# Fitting a nanobody to a bacterial NADPH-dependent FMN reductase

This site on a bacterial NADPH-dependent FMN reductase poses a mixed chemical problem. Acidic side chains sit on helices, while the neighbouring strands offer histidine, arginine and valine. A binder has to cover nonpolar surface while compensating any charged groups it takes away from water.

Target sequence: MLARPFDKSGRKLSVVAISGSPSPASTTAMLADYALGQLPARSFHVRHIRLRDIDAAALLGARPDEAGLAEAIDSIEAADGIIVATPIYKAAYSGLLKAFLDVLPQFGLAGKTVLQLATGGSLAHVLALDYALRPVLQSMGARHIVQSTFVAAGQMQRSDAGLVLEQEAATLLNEAILHFRHSVMLAPTATLLGHPRPVRQHAAE

Starting nanobody: QLQLVESGGGLVQAGGSMRLSCAASRNTFFSRMGWHRQAPGKQRELVAKILLRRITYADSVKGRFTISRDNTKNTVYLQMNSLKVEDTAVYYCAAYVSDEKRYYWGQGTQVTVSS

Backbone model:
């Protein structure tokens, strides 16, 4: 595969999705699962971290040595790509997501490709990702943040087979996922694309 | 459903070496993998575990046992050196899958260390 010339060991790429909804019945989490499902299993190791499952005292107290939080942080460090999925609360990404981002290293996204996904009640909040979340991700060293995708509650329905999206929303989301996938696959060879610093520490897995 | 299949057990003399393998039926890259053992009449105990770069050993095996993995084969290994009679046990491969909040276990492989 052309996109992995630097990984001579036959190592798959890795993608971690993090979802920041506190709700157990989260369409945000389902949207993250939808996005991960578009990544071919033969090319990608995938994991979905539901931030509501992390011990709240460890998260809010910034105790990164707590076992569950430490494992989540390690997964982010190991990932080539990150999918960030959040509900829009009060015109911004969730506080739960921010609490998790706050415990990551200063440049914990260095060298990584990021896809931002949001859910909410109204398309009036479509810019919340670009105005509120993107600067945070850039400050953490994200190499490439692909186009953000917002999916309104009225564009989604739950079914027995999973999340069903309105056609226009699905088209835009699938395009963003495709661009994310290709950017993750091309990152080792596209030396002039994305933020050049800080340099990513190589994943040992 | 994740299946774990151990291999490599058997009889070995004290001071000898043996390598156990555990093949997983699907992707375990983000799963915590490990080895546990149960000697006759004792509770099952952790021997070693690995998650990404984090490795933990029981004190009784530090310096003698090494856990490693091959992610392209979904396989985890336990290299056991300087074996002691006390290491005699059934060795079980385990995987903890965070999304399911569930452990999966292999059927176990017998390791017998003779004097």
């Amino acid at each position: 595969m052309l996109a992995r010339p630097f990984d001579k060991s036959g190592r798959k790429l890795s993608v971690v999705a993090i979802s920041g909804s506190p709700s157990p019945a989260s369409t945000t989490a389902m949207l993250a699962d939808y996005a991960l499902g578009q990544l071919p299993a033969r090319s990608f190791h995938v994991r979905h971290i539901r931030l509501r499952d992390i011990d709240a005292a460890a998260l809010l107290g910034a105790r990164p040595d707590e076992a569950g939080l430490a494992e989540a942080i390690d997964s982010i460090e190991a990932a080539d790509g990150i999918i960030v999925a959040t509900p829009i609360y009060k015109a911004a990404y969730s506080g739960l997501l921010k609490a998790f981002l706050d415990v990551l290293p200063q440049f914990g996204l260095a060298g990584k490709t990021v896809l931002q996904l949001a859910t909410g009640g109204s398309l009036a909040h479509v810019l919340a990702l670009d105005y509120a979340l993107r600067p945070v991700l850039q400050s953490m060293g994200a190499r490439h943040i692909v186009q953000s995708t917002f999916v309104a509650a009225g564009q989604m329905q739950r079914s027995d087979a999973g999340l069903v999206l309105e056609q226009e929303a699905a088209t835009l989301l699938n395009e963003a996922i495709l661009h994310f996938r290709h950017s993750v696959m091309l990152a080792p060879t596209a030396t002039l694309l994305g933020h050049p610093r800080p340099v990513r520490q190589h994943a040992a897995e | 459903q994740l299946q774990l299949v151990e291999s490599g057990g058997g009889l070995v003399q004290a001071g000898g070496s043996m390598r156990l393998s555990c093949a997983a039926s699907r992707n375990t890259f983000f799963s915590r993998m490990g080895w546990h053992r149960q000697a006759p009449g004792k509770q099952r105990e952790l021997v070693a575990k690995i998650l990404l770069r984090r490795i933990t050993y029981a004190d009784s095996v530090k310096g003698r046992f090494t856990i490693s993995r091959d992610n392209t084969k979904n396989t985890v290994y336990l290299q056991m050196n300087s074996l002691k009679v006390e290491d005699t046990a059934v060795y079980y491969c385990a995987a903890y899958v965070s999304d399911e909040k569930r452990y999966y276990w292999g059927q176990g492989t017998q390791v017998t260390v003779s004097s």

All structures and binding outcomes here are computed predictions, not measurements. Numbering is sequential along each chain, with no antibody scheme. Each step mutates the binder and is compared with the running best.

## Step 1: F29S and R54H

With F29S and R54H, the binder is expected to bind far less tightly. Its F29, in CDR1, rests against target S14, H45 and E205, while R54, in CDR2, forms a salt bridge with target D74. The variant cannot be placed reliably. Serine lacks the ring and histidine is mostly neutral, so either mutation could be responsible.

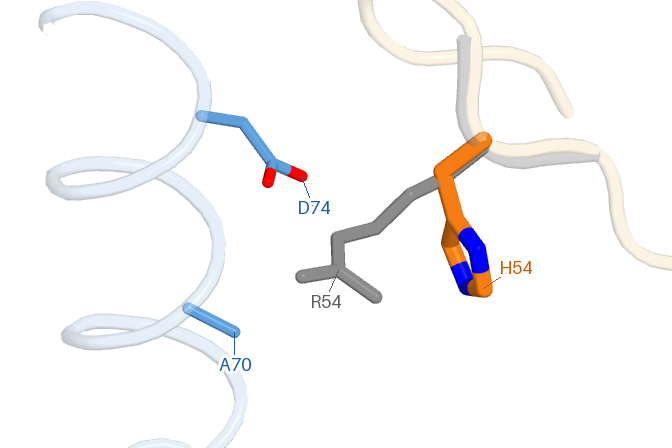
R54H on the earlier pose, with the old side chain gray, the new one orange, and target A70 and D74 blue. In every panel, a dashed line is a polar contact in that particular model; the discussion ignores those that don't recur across predictions.

## Step 2: F29Y, L52S and V97T

Swapping in F29Y, L52S and V97T is predicted to leave a much weaker binder, with no dependable pose. In CDR2, L52 lies along target helix residues D74, S75 and A78, whereas V97 in CDR3 makes no lasting contact. Losing the leucine's nonpolar bulk is a plausible cause, though it is not isolated.

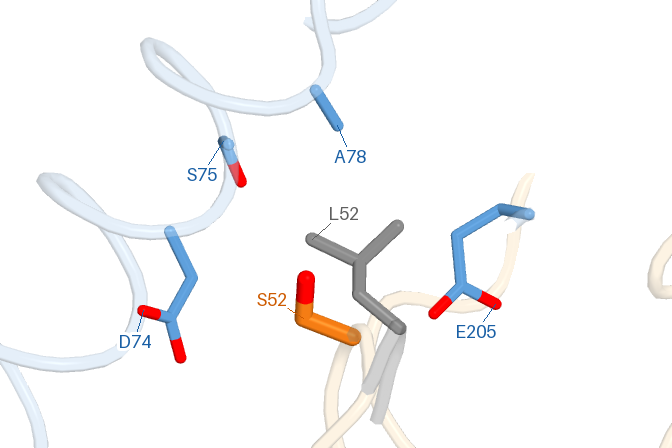
L52S overlaid on the earlier pose, beside target D74, S75 and A78.

## Step 3: N27P, L52N and S98Y

For N27P, L52N and S98Y, the modelled consequence for complex formation is a large loss. Binder N27 and S98 start with hydrogen bonds to target H45 and R47, respectively. Proline cannot donate such a bond, tyrosine needs more room, and asparagine makes position 52 polar. All could contribute, but the new geometry is uncertain.

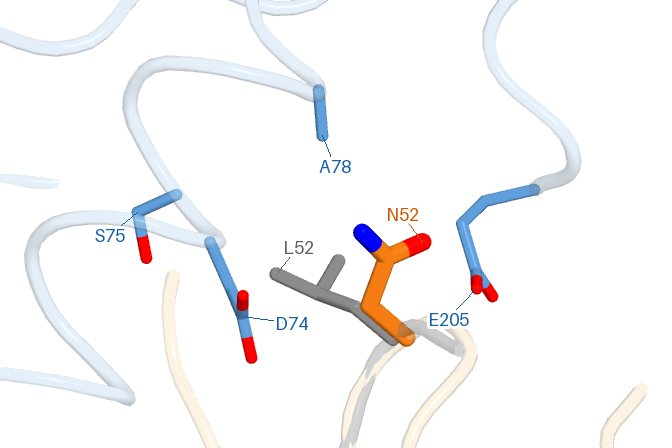
L52N laid onto the earlier pose, near target D74, S75 and A78.

## Step 4: F29Y, S98D and D99R

The computed binding call for F29Y, S98D and D99R is a gain. D98 turns the hydrogen bond to target R47 into a salt bridge. Y29 keeps only the contact with target H45, and R99 has no steady partner where D99 grazed target H48. Binder R54 also picks up target A70. The new charge pair may help, but credit cannot be divided. All three mutations carry forward.

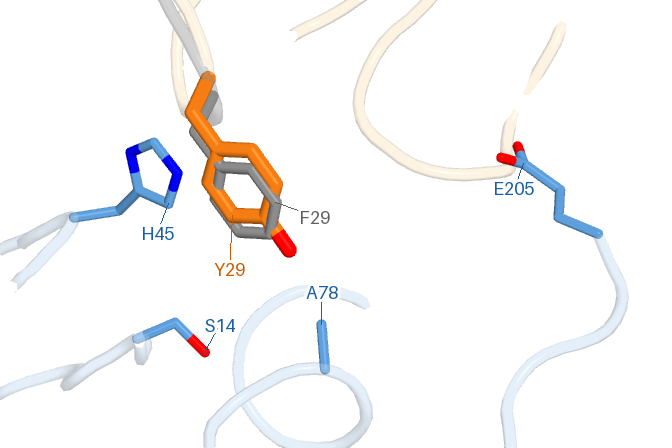
F29Y with target S14, H45, A78 and E205.

## Step 5: Y29R and R32K

With Y29R and R32K, binding is expected to be far weaker, and no reliable complex emerges. The mutations remove the ring against target H45 and shorten the CDR1 side chain that pairs with target E71. Lysine keeps the charge but may miss arginine's geometry, while R29 might be unwelcome near target R47.

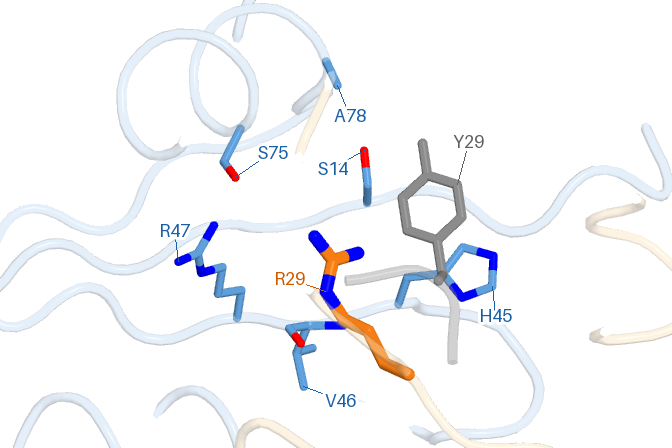
Y29R superimposed on the earlier pose, near target S14, H45 and R47.

## Step 6: Y29S, L51Y and R54L

Introducing Y29S, L51Y and R54L gives a much weaker predicted binder of uncertain orientation. In the running best, Y29 meets target H45, L51 leans on target E71, and R54 pairs with target D74. Losing both a ring and a salt bridge could explain the result, so it says little about tyrosine at 51.

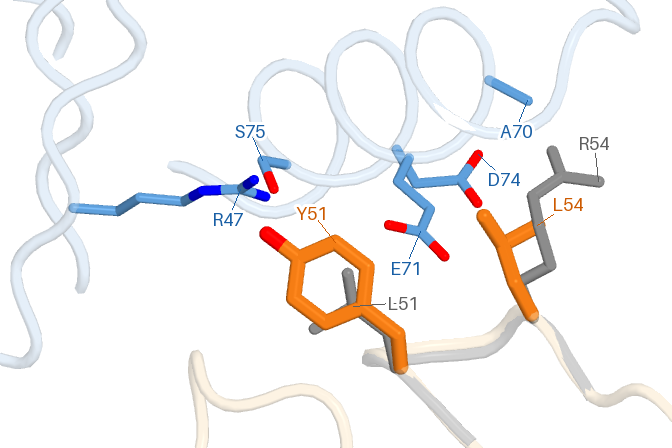
R54L and L51Y on the earlier pose, with target A70, E71 and D74.

## Step 7: L51S, R53Y and R54N

The modelled effect of L51S, R53Y and R54N on binding is a large loss. Binder R53 and R54 form salt bridges with target E77 and D74, and both charges disappear along with the leucine against target E71. No trustworthy pose remains, plausibly because CDR2 no longer complements the acidic helix.

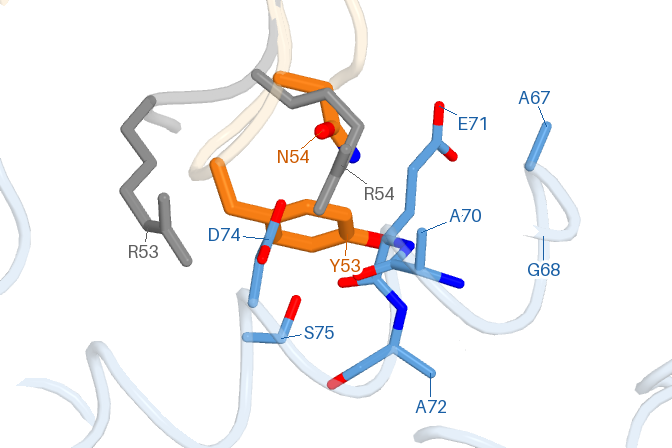
R53Y and R54N overlaid on the earlier pose, along target A70, E71 and D74.

## Step 8: Y29F, R53D and R99L

For Y29F, R53D and R99L, the predicted call is a large loss, without a settled pose. F29 restores the starting ring by target H45, and R99 has no steady contact to lose. Suspicion therefore falls on R53D, which replaces a side chain touching target A203 and paired with target E77 by one that could repel the glutamate.

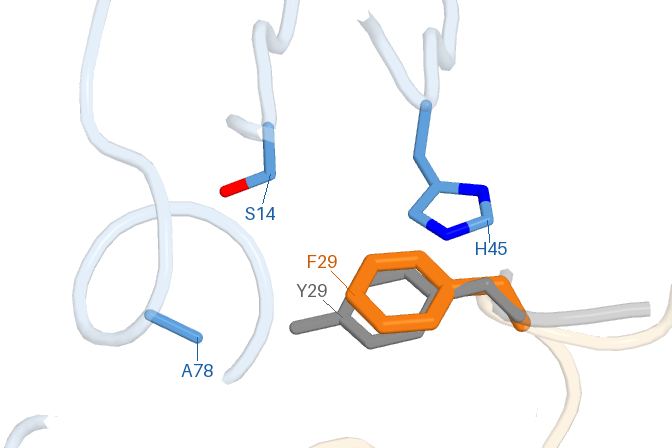
Y29F with target S14, H45 and A78.

## Step 9: L52A and R53G

With L52A and R53G, the binder is expected to hold on far less tightly, and its placement becomes unreliable. Alanine stays nonpolar but offers target D74, S75 and A78 much less surface than leucine. Glycine gives up the bridge to target E77 and may also loosen CDR2.

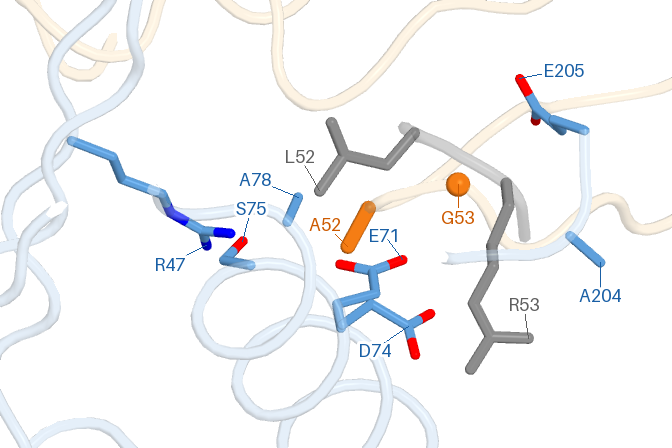
L52A and R53G on the earlier pose, near target D74, S75, A78 and A204.

## Step 10: L52T and R53K

Swapping in L52T and R53K leaves a much weaker binder in the prediction, with no clear docking arrangement. Lysine preserves the charge facing target E77, yet that is not enough here. Threonine, shorter and branched next to the backbone, may fit the target helix poorly, though the lysine could share the blame.

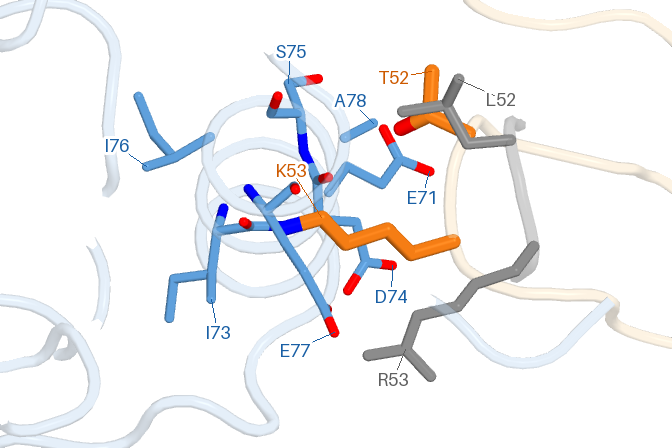
L52T and R53K laid onto the earlier pose, beside target D74, S75, E77 and A78.

## Step 11: L51F and D98S

For L51F and D98S, the computed consequence for binding is a gain. F51 reaches both target E71 and D74, where leucine met only E71. Acidic side chains have nonpolar methylene groups, and a broad ring may cover them better.

S98 returns to a hydrogen bond with target R47, so the salt bridge from step 4 is dispensable here. Binder R54 loses target A70, and R99 now sits near the like charge of target R50. Both mutations join the running best.

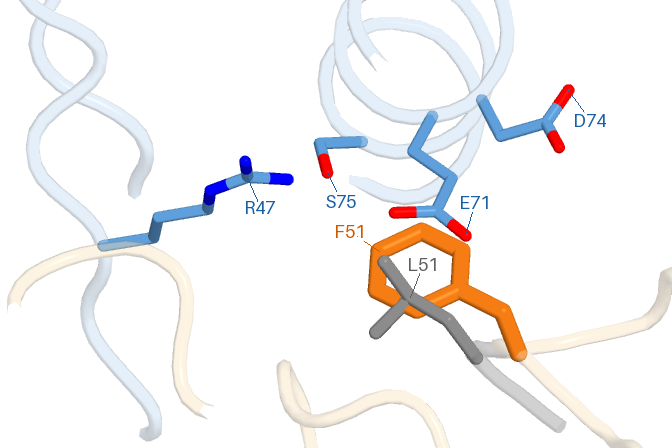
L51F with target R47, E71, D74 and S75.

## Step 12: Y29N and R53P

The predicted call on Y29N and R53P is a large loss, leaving the interface undefined. Y29 lies against target H45, while R53 now only brushes target H202. With little direct contact at stake at 53, the likelier causes are the missing ring at 29 or proline's constraint on the CDR2 backbone.

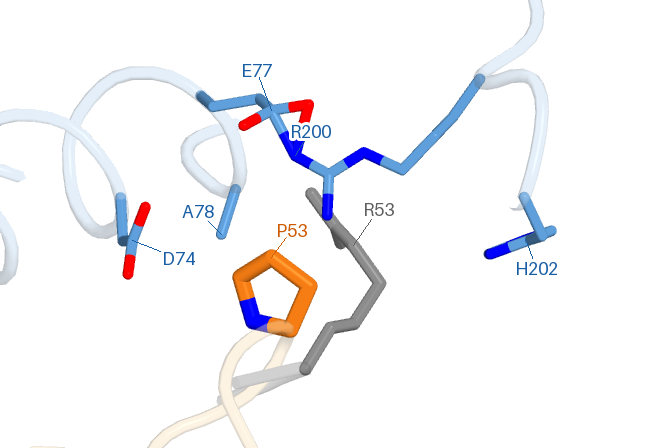
R53P overlaid on the earlier pose, near target E77, R200 and H202.

## Step 13: F51M and R54S

With F51M and R54S, much looser binding is expected, and the variant finds no convincing pose. Both original side chains engage target D74, F51 by packing and R54 by charge. Flexible methionine and short, neutral serine probably weaken the same patch together.

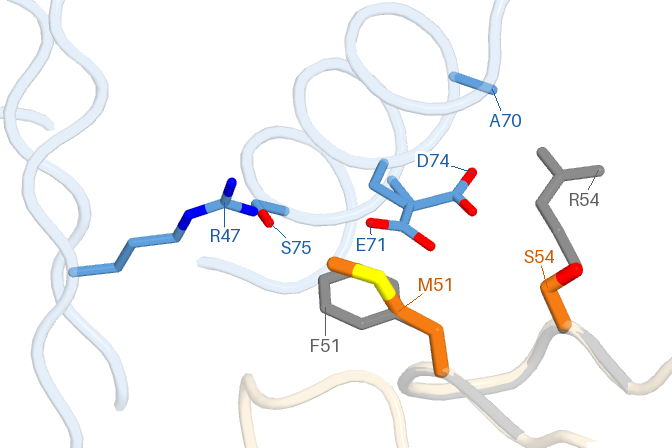
F51M and R54S on the earlier pose, with target A70, E71 and D74.

## Step 14: F51L, R53K and R99E

Putting in F51L, R53K and R99E is predicted to make a far weaker binder. L51 keeps target E71 but loses D74, and K53 settles on target A203 where arginine skimmed H202. E99 trades an unfavorable approach to target R50 for a salt bridge with target R47. The smaller side chain at 51 may matter, but these contacts hardly explain so large a drop.

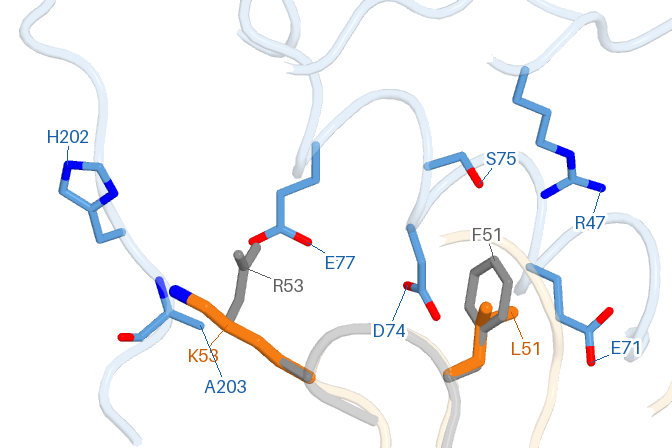
R53K and F51L with target E71, D74, H202 and A203.

## Step 15: R32Y and R99D

The modelled effect of R32Y and R99D on complex formation is a loss. Y32 still touches target E71 but cannot form arginine's salt bridge, and binder S98 shifts its hydrogen bond from target R47 to E71. D99 removes the like charge near target R50 and only grazes target R47 and H48. The lost bridge seems the likeliest cost.

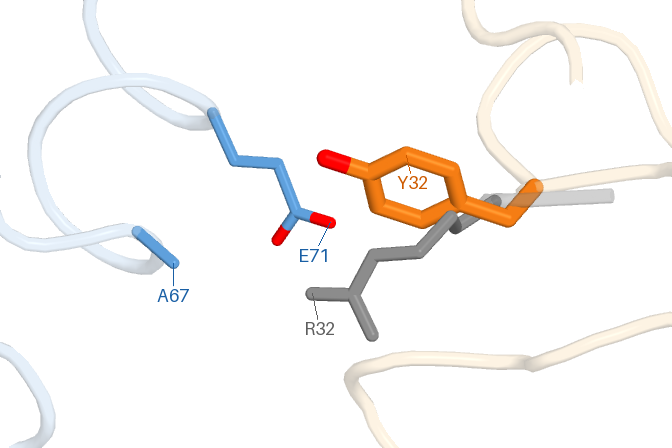
R32Y with target A67 and E71.

## Step 16: F30N and R53K

The computed verdict on F30N and R53K is a large loss in binding, with no credible pose. In CDR1, F30 nestles among target strand residues S14, V16, H45, V46 and R47 and helix residue S75. Small, polar asparagine probably cannot fill that space, which looks more serious than altering R53's glancing contact with target H202.

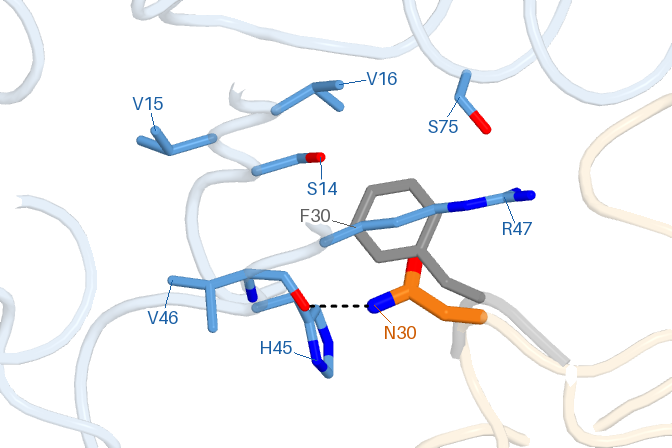
F30N with target S14, V16, H45, V46, R47 and S75.

## Step 17: F30L and R32Y

With F30L and R32Y, the binder is expected to bind far less tightly and cannot be positioned with confidence. Leucine stays hydrophobic but lacks the flat ring against the target strands, and Y32 again forfeits the bridge to target E71. R32Y still allows a pose in step 15, which suggests that F30L adds damage, although position 99 also differs.

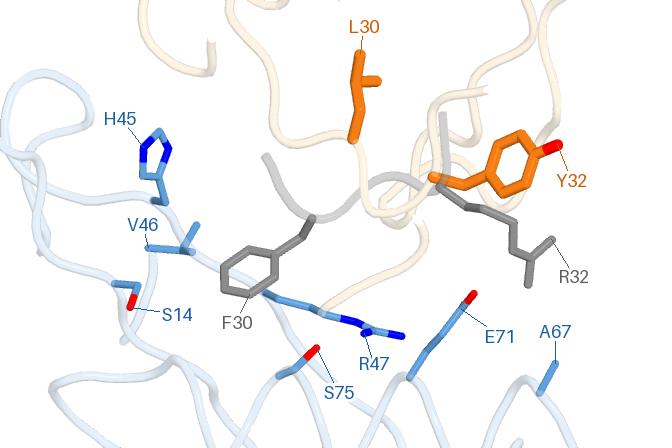
F30L and R32Y superimposed on the earlier pose, near target H45, R47, E71 and S75.

## Step 18: S31V and R99E

Swapping in S31V and R99E yields a stronger predicted binder. Neither serine nor valine at 31 makes steady contact with the target. E99 lightly touches target H48 and R50, replacing a positive charge near R50. Relief of repulsion is a reasonable inference, and valine might help shape CDR1, but neither is isolated. Acids at 99 also appear in the losses of steps 14 and 15, so they guarantee nothing. Both mutations are kept.

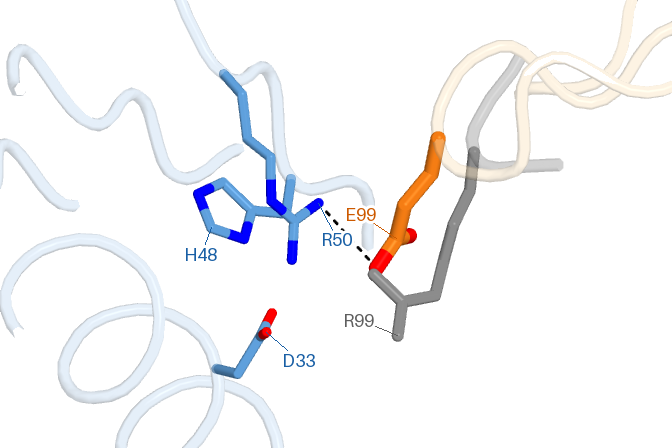
R99E with target D33, H48 and R50.

## The resulting design

The overall best comes from step 18. It differs from the start by F29Y, S31V, L51F and D99E, and is predicted to bind far better, through a confidently modelled interface.

Final sequence: QLQLVESGGGLVQAGGSMRLSCAASRNTYFVRMGWHRQAPGKQRELVAKIFLRRITYADSVKGRFTISRDNTKNTVYLQMNSLKVEDTAVYYCAAYVSEEKRYYWGQGTQVTVSS

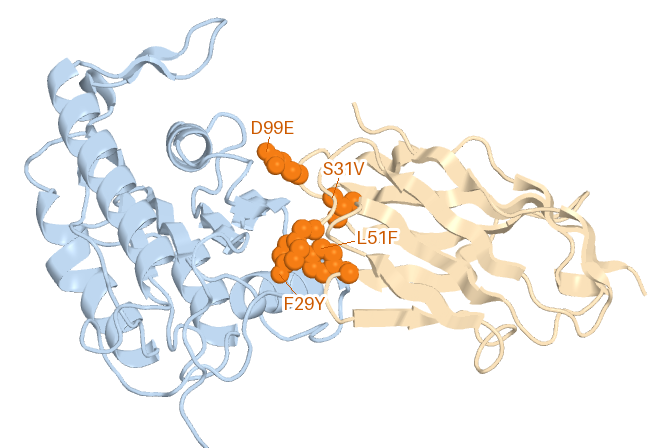
The final complex, with the target pale blue, the binder pale orange, and side chains that differ from the start as orange spheres.

## What this target wants from a binder

Against the target's strands, the predictions favor aromatic side chains in CDR1: phenylalanine at 30 between strands and helix, and tyrosine or phenylalanine at 29 beside target H45. Binder N27 and S98 add hydrogen bonds to target H45 and R47, with aspartate also tolerated at 98.

Along the acidic helix, they favor nonpolar bulk flanked by positive charge. Binder F51 and L52 cover target E71, D74 and A78, while R32 and R54 pair with target E71 and D74. Binder K101, never mutated, pairs with target D53. Near target R50 the charge preference seems to reverse, with glutamate at binder position 99 favored in combination with V31.

The predictions argue against removing the rings at 29 and 30, making 52 small or polar, and neutralizing 32 or 54. Keeping R53 is also prudent: it has no firm contact in the final complex, yet every variant replacing it fares much worse. Because each step combines mutations, these preferences are best treated as a pattern, with rings and leucine covering the surface and basic side chains reaching the target's acids.